The target was the GRAM domain-containing protein from Aliicoccus persicus.

Target sequence: MDLTQYGKPLHRGSANVWKRGEPVRGKLYLLEQALIHQQEGHHLRSDTFIIELKDVESVSFKNFLGFIPNGLLIKTMDGEAHSLVVNRRKNWKEKIDTQRQTLKQL

Starting minibinder sequence: QFLARLLAMSDAELLERAAKMKEIYREVEDEDEADKAVMAFFGLEESEDEELFDVQNYLAIALAFGSDGSPSLERWLRRLRELLEEAAAQQ

Folding the sequences together gives this model.
Amino acid sequence: MDLTQYGKPLHRGSANVWKRGEPVRGKLYLLEQALIHQQEGHHLRSDTFIIELKDVESVSFKNFLGFIPNGLLIKTMDGEAHSLVVNRRKNWKEKIDTQRQTLKQL
Amino acid sequence: QFLARLLAMSDAELLERAAKMKEIYREVEDEDEADKAVMAFFGLEESEDEELFDVQNYLAIALAFGSDGSPSLERWLRRLRELLEEAAAQQ
């Protein structure tokens, strides 16, 4: 994925997406209009997903395994949910929600 | 390198350290202070966020999966070592 079409990242960090009991390691990027997870590795076509911030219904906390405070749950208006594991999830939620509010005022 | 330290641990030590991490997260109410305590327990410097990420993600596997529809503990520990090896090879 070429991220340059999305502008300069506002925030980034390591993140796992858990699929079928397996961690998919990658980097999470907060951009002006989107949240992007880019799978880390040697794949020429990585499993990247893109969530447009205008489509986000909510960002909430979900403790991984019930006790690790590093889980984010991102629900989109179409009913989908994305379960992420990040460092410093309070900071991630704050930055995502701040940018969502910025877009609503435009 | 920290991933190599994890790989050098026995299964018993990995499980013991994972249990201590779980205890810290249960006892320390503030998430930031809990992260600091886990980092201190593993001997991580303040700037080693990637290593904290690895501890949280990989040692949690060692705790998570008993008989909850998951493979046996031995299979989970083997899968954990495979994931650690994959992560180390990317460095």
């Amino acid at each position: 994925m070429d991220l340059t079409q999305y502008g300069k990242p506002l925030h980034r960090g390591s993140a796992n997406v858990w699929k079928r009991g397996e961690p998919v390691r990658g980097k999470l990027y907060l951009l002006e209009q989107a949240l992007i997870h880019q799978q880390e590795g040697h794949h020429l076509r990585s499993d990247t997903f893109i969530i447009e911030l205008k489509d986000v219904e909510s960002v909430s906390f979900k403790n991984f395994l019930g006790f690790i405070p590093n889980g984010l749950l991102i629900k989109t208006m179409d009913g989908e949910a994305h379960s992420l594991v990040v460092n410093r999830r309070k900071n991630w939620k704050e930055k995502i929600d701040t940018q969502r509010q910025t877009l609503k005022q435009l | 390198q920290f991933l190599a330290r994890l790989l050098a641990m026995s299964d018993a030590e990995l499980l013991e350290r994972a249990a201590k991490m779980k205890e810290i997260y249960r006892e320390v109410e503030d998430e930031d202070e809990a992260d600091k305590a886990v980092m201190a327990f593993f001997g991580l410097e303040e700037s080693e966020d990637e290593e904290l990420f690895d501890v949280q993600n990989y040692l949690a596997i060692a705790l998570a999966f008993g008989s909850d529809g998951s493979p046996s503990l031995e299979r989970w520990l083997r899968r954990l070592r495979e994931l650690l090896e994959e992560a180390a090879a990317q460095q």

All structures and all changes in binding described here were predicted by computation, and none was checked by measurement.

Trial 1 made the replacement W76F in helix 5 of the binder, and predicted affinity stayed about the same. Neither tryptophan nor phenylalanine held a lasting contact with the target, so the smaller ring apparently had little to lose. The starting design remained the reference, the best design so far.

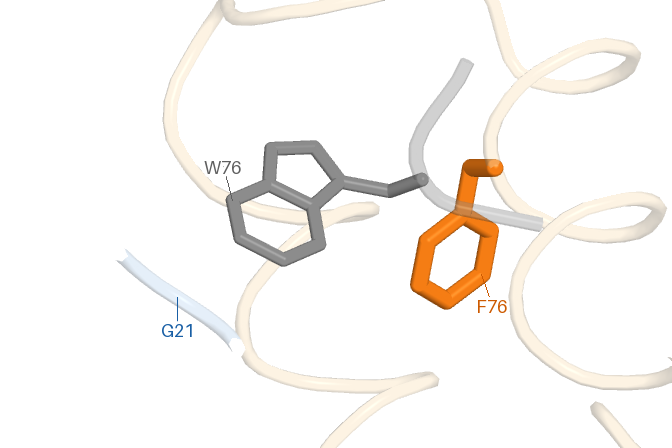
W76F near target Gly21, with the old side chain in gray, the new one in orange and the target in blue. These views use one predicted model apiece and draw its polar contacts as dashes; only those that persist from model to model count as bonds in the text.

Trial 2 introduced L63F in helix 4. In silico, affinity fell far below that of the reference. Leu63 had only grazed target Phe67, and with phenylalanine the binder could not be placed on the target with confidence. The larger, rigid ring may not have fitted, but there was no reliable structure to show this.

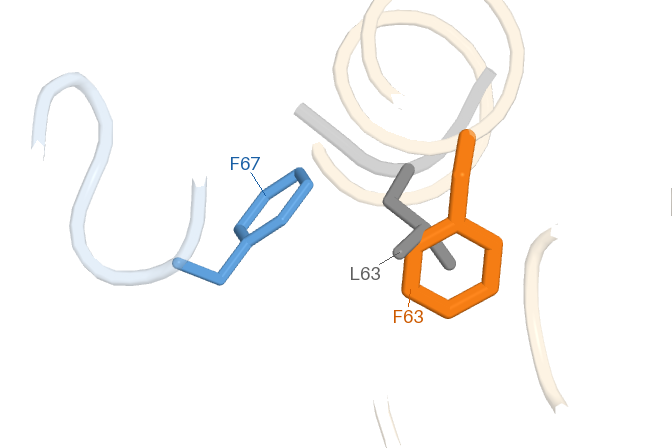
L63F shown with target Phe67.

Trial 3 examined N57V in helix 4, and the result was a predicted gain in binding over the reference. Asn57 had hydrogen-bonded to target Asn16, whereas valine rested against target Pro23 and Phe64. Binder Tyr25 also reached target Ile68, and binder Phe53 reached target Val86, while binder Glu50 lost its salt bridges to target Arg25 and Lys27. A small hydrophobic side chain seemed to suit this nonpolar patch well enough to outweigh the lost polar contacts. The N57V design became the reference.

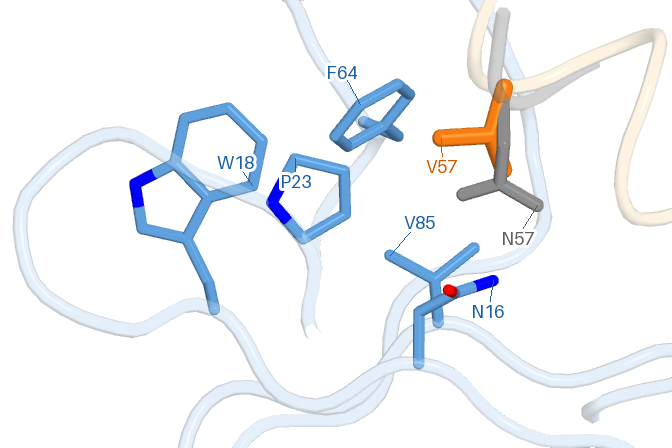
N57V among target Asn16, Trp18, Pro23, Phe64 and Val85.

Trial 4 placed E31P in helix 3, and predicted affinity went down. Glu31 had formed a salt bridge with target Arg89 and lain against target Pro69 and Lys90. Proline kept only the Pro69 contact, and binder Ala60 came away from target Phe64. Losing the negative charge beside two basic residues was a likely cause, although proline may also have disturbed the helix.

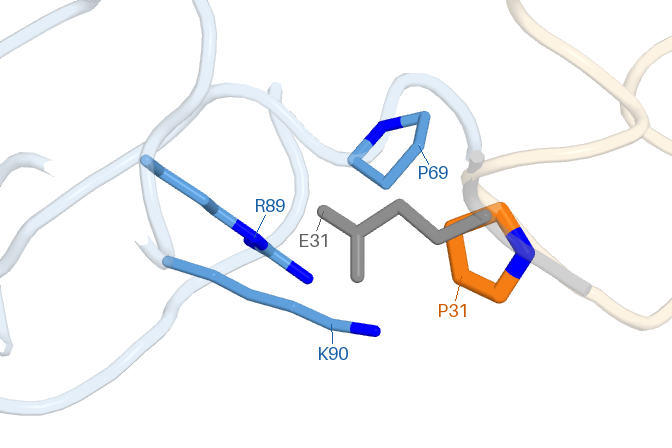
E31P with target Pro69, Arg89 and Lys90.

Trial 5 tested A64L in helix 4. Computed affinity declined relative to the reference. Ala64 had only brushed target Leu65, while leucine packed against both Leu65 and Phe67. However, binder Tyr25 lost target Phe67 and Ile68, and binder Glu31 lost target Pro69. The bulkier side chain appeared to make its own contacts at the expense of others along the same target loop.

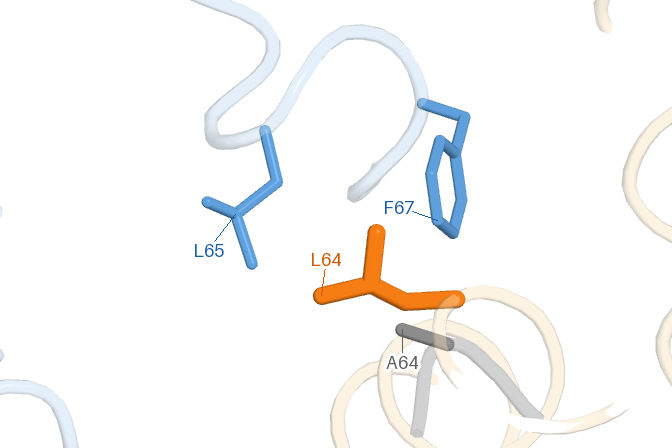
A64L beside target Leu65 and Phe67.

Trial 6 examined E31Q, and the result was a large predicted loss of binding against the reference. Glutamine has nearly the shape of glutamate but lacks the charge that had paired with target Arg89. No dependable model of the complex emerged, so the importance of that charge remained an inference.

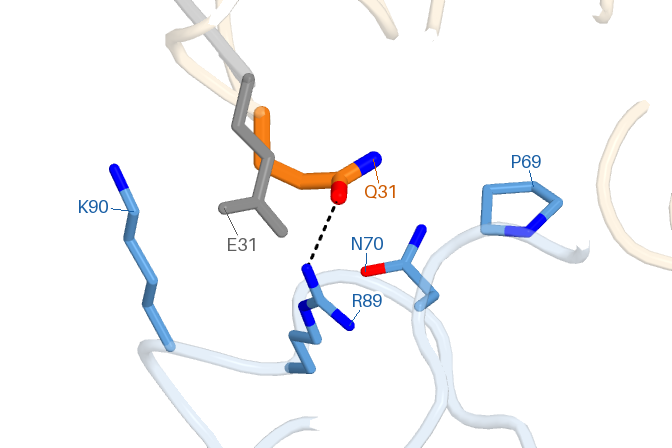
E31Q with target Pro69, Asn70, Arg89 and Lys90.

Trial 7 made the replacement D54Y in helix 4, and predicted affinity dropped. Asp54 had formed a salt bridge with target Arg25, which tyrosine scarcely reached. Among other shifts, binder Glu50 regained its salt bridge to target Lys27 and binder Tyr25 lost target Ile68. A neutral aromatic ring seemed a poor substitute for a carboxylate facing this arginine.

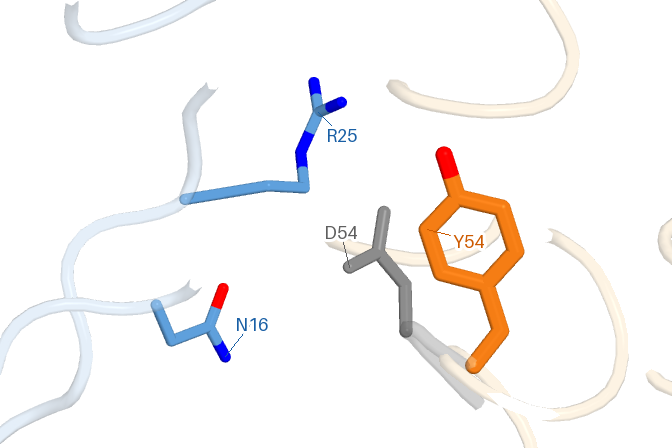
D54Y near target Asn16 and Arg25.

Trial 8 introduced A87Y in helix 5. In silico, affinity was lower than that of the reference. Binder Ala87 had made no persistent contact, and tyrosine added a hydrogen bond to target Arg25. Other contacts also appeared, including binder Leu63 against target Phe67, but binder Tyr25 lost target Phe67 and Ile68, and binder Glu31 lost target Pro69. The same losses had accompanied A64L, suggesting that this grip on the loop mattered more than the additions.

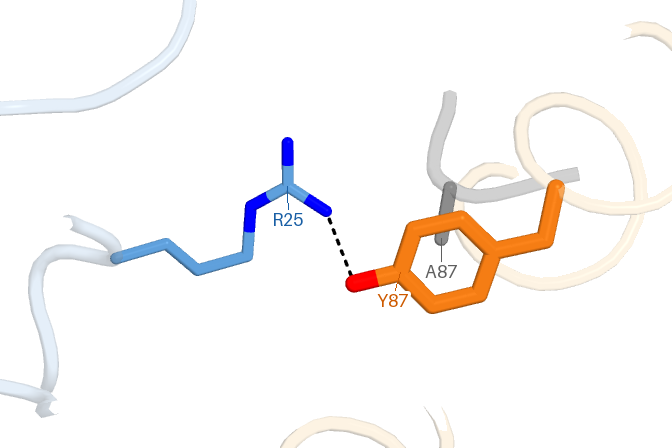
A87Y shown with target Arg25.

Trial 9 examined D49A in helix 4, and modelled binding improved on the reference. Asp49 had made a hydrogen bond to target Asn87 and a salt bridge with target Arg88, while alanine made only glancing contact with Asn87. Binder Asp54 gained a hydrogen bond to target Asn16, and binder Ala60 lost target Phe64. These contacts did not readily explain the gain. Possibly the carboxylate had cost more in shedding its water than its interactions returned. The reference now carried D49A/N57V.

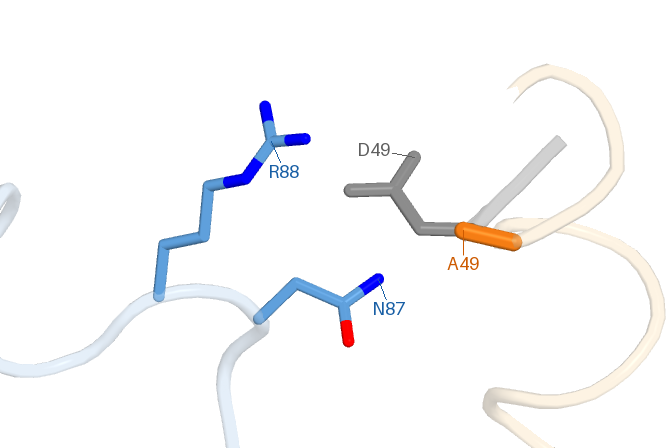
D49A beside target Asn87 and Arg88.

Trial 10 tested A64T, and predicted affinity went up. Ala64 had no stable contact in this reference, and threonine lightly touched target Leu65 and Phe67. Its binder neighbour, Phe65, settled against target Trp18 and Leu65. Unlike leucine, threonine left the contacts of binder Tyr25 and Glu31 intact, suggesting that the site had room for only a modest increase in size. The reference became D49A/N57V/A64T.

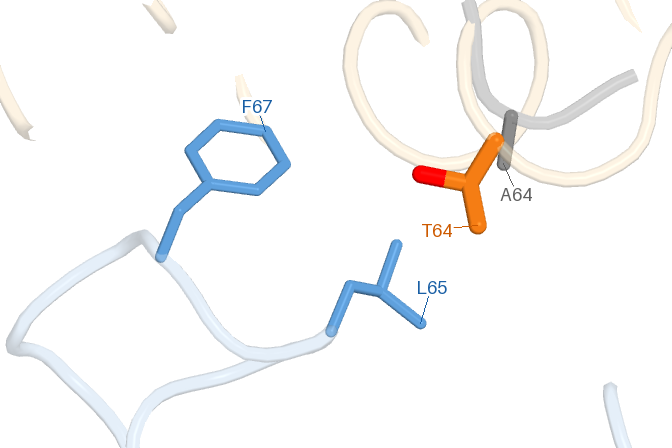
A64T beside target Leu65 and Phe67.

Trial 11 introduced A49E. Computed affinity declined steeply relative to the reference. Where alanine had hardly met target Asn87, glutamate packed against it and restored the salt bridge to target Arg88. Binder Thr64 sat more firmly on target Leu65, but binder Phe65 lost target Trp18 and binder Leu83 lost target Arg25. Both acidic residues had now fared worse than alanine here, so pairing with Arg88 may have come at a cost to the fit elsewhere.

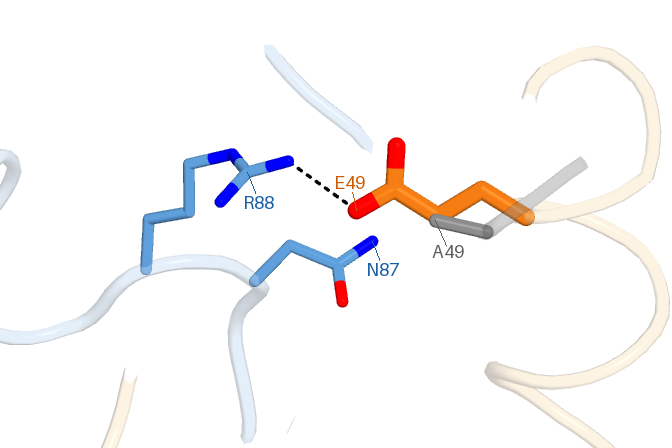
A49E beside target Asn87 and Arg88.

Trial 12 examined F65R in helix 4, and the result was predicted parity with the reference. Binder Phe65 had lain against target Trp18 and Leu65, whereas arginine only skimmed target Gly21, and binder Leu83 lost target Arg25. The aromatic contacts therefore seemed dispensable, which cast doubt on them as the explanation for the A64T gain. The replacement was not kept.

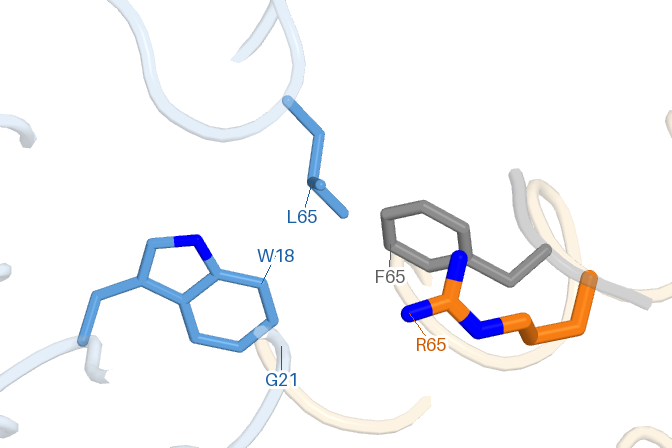
F65R with target Trp18, Gly21 and Leu65.

Trial 13 made W76F on the current reference, and predicted affinity went down. In this background Trp76 packed against target Glu22 and Pro23. Phenylalanine retained only a faint contact with Glu22, although binder Ala60 picked up target Ile68. The contrast with trial 1 suggested that the larger indole ring mattered once it had become part of the interface. A replacement that was neutral in one design did not have to be neutral in another.

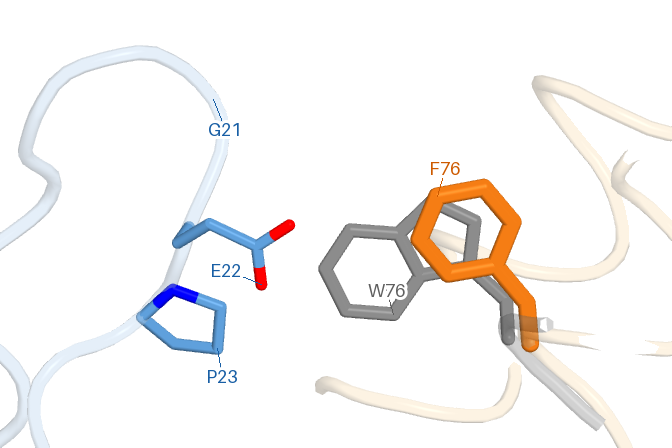
W76F with target Gly21, Glu22 and Pro23.

Trial 14 tested D54E. In silico, affinity was on par with the reference. Glutamate preserved the hydrogen bond to target Asn16 and both the packing and the salt bridge with target Arg25, while binder Glu50 lost its hydrogen bond to target Ser14. Taken with D54Y, this suggested that charge mattered more here than exact length. Asp54 was retained.

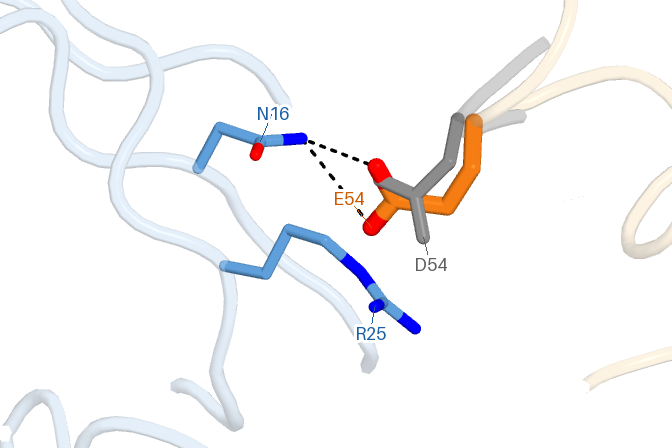
D54E near target Asn16 and Arg25.

Trial 15 examined K22R in helix 2, and modelled binding roughly matched the reference. Lysine and arginine both leaned on target Phe67, and nothing else changed. Either long side chain could presumably offer enough surface to the ring. Lys22 stayed in place.

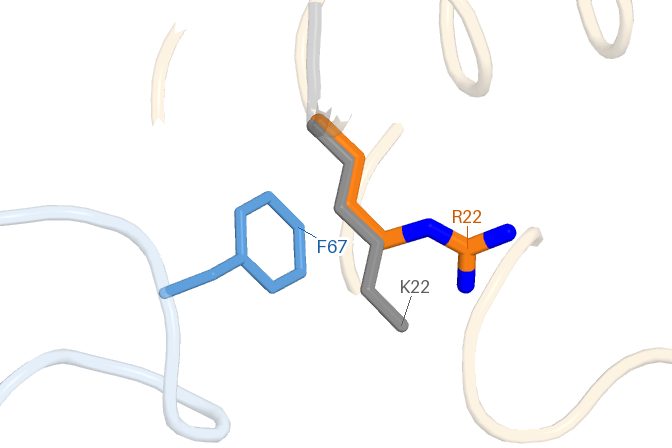
K22R shown with target Phe67.

Trial 16 made E31Q on the current reference, and predicted affinity fell. Glutamine stayed against target Pro69, but the salt bridge to target Arg89 became a hydrogen bond and the contact with target Lys90 disappeared. Binder Glu50 and Ala60 gained contacts with target Asn87 and Ile68, respectively, while binder Asp54 lost its packing against target Arg25. In line with trials 4 and 6, a neutral residue appeared unable to stand in for the acid at this basic patch.

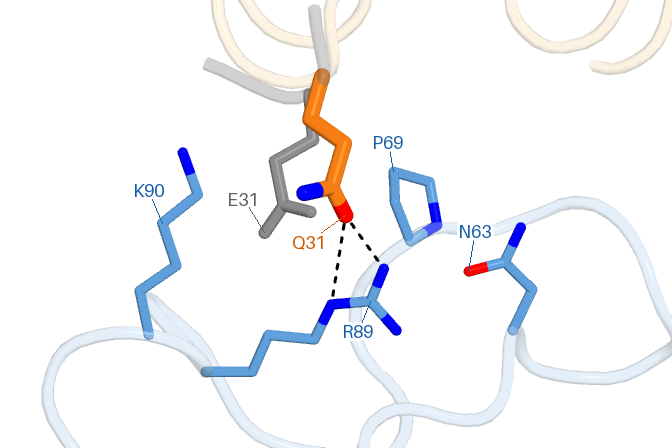
E31Q with target Asn63, Pro69, Arg89 and Lys90.

Trial 17 introduced Q56E in helix 4. Computed affinity was about level with the reference. Gln56 had hydrogen-bonded to target Asn70, and glutamate instead rested against target Ile68. Either the two contacts were of similar value or neither contributed much. The reference was unchanged.

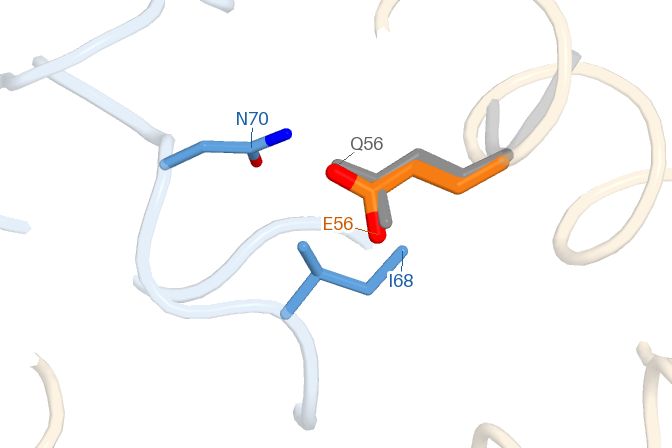
Q56E near target Ile68 and Asn70.

Trial 18 examined E86D in helix 5, and the result was predicted parity with the reference. Binder Glu86 had only marginal contact with target Arg25, and the shorter aspartate had no consistent partner. The position seemed too peripheral for the shortening to matter, and the replacement was not carried forward.

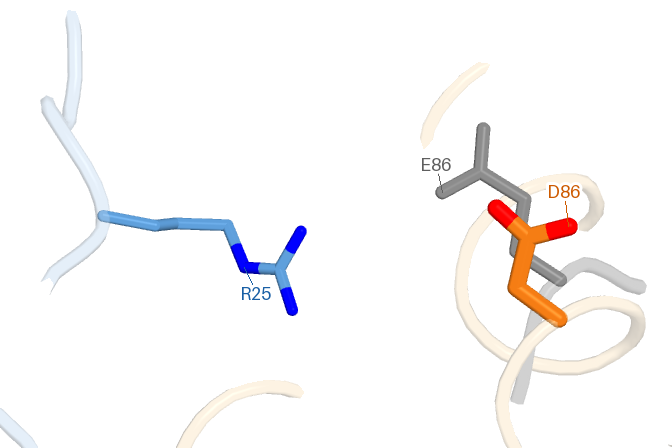
E86D shown with target Arg25.

The best design overall was D49A/N57V/A64T, with all three replacements in helix 4. It was predicted to bind far better than the starting design, and its interface was modelled with confidence.

Final sequence: QFLARLLAMSDAELLERAAKMKEIYREVEDEDEADKAVMAFFGLEESEAEELFDVQVYLAIALTFGSDGSPSLERWLRRLRELLEEAAAQQ

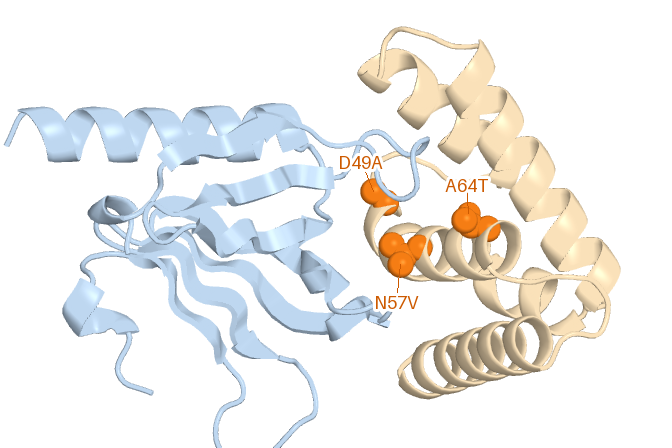
The whole final complex, with the target in pale blue, the binder in pale orange and the side chains of D49A/N57V/A64T as orange spheres.

Taken together, the predictions favored a binder that covered the target's hydrophobic loops and placed charges at particular sites around them. At binder position 57, valine against target Pro23 and Phe64 was preferred to asparagine, and at position 76 tryptophan was preferred to phenylalanine once it reached target Glu22 and Pro23. Binder Tyr25 lay across target Phe67, Ile68 and Pro69, binder Ile61 met target Trp18, Pro23, Phe64 and Leu65, and binder Phe53 covered the target strands around Ala15 and Val85. These three were never replaced, so the case for aromatic or aliphatic side chains there rested on their contacts. Among charged binder residues, the predictions favored glutamate at 31, facing target Arg89 and Lys90, and either acid at 54, facing target Arg25. Binder Asp32 and Arg79 also paired with target Lys90 and Glu22, respectively, but went untested.

Elsewhere on the binder, the predictions favored compact side chains, alanine at 49 and threonine at 64, and tolerated the replacements tried at 22, 56, 65 and 86. They argued against an acid at 49, removal of the charge at 31 or 54, and added bulk in the form of phenylalanine at 63, leucine at 64 or tyrosine at 87. New contacts were best avoided when they loosened the hold of binder Tyr25 and Glu31 on the target loop from Phe67 to Pro69.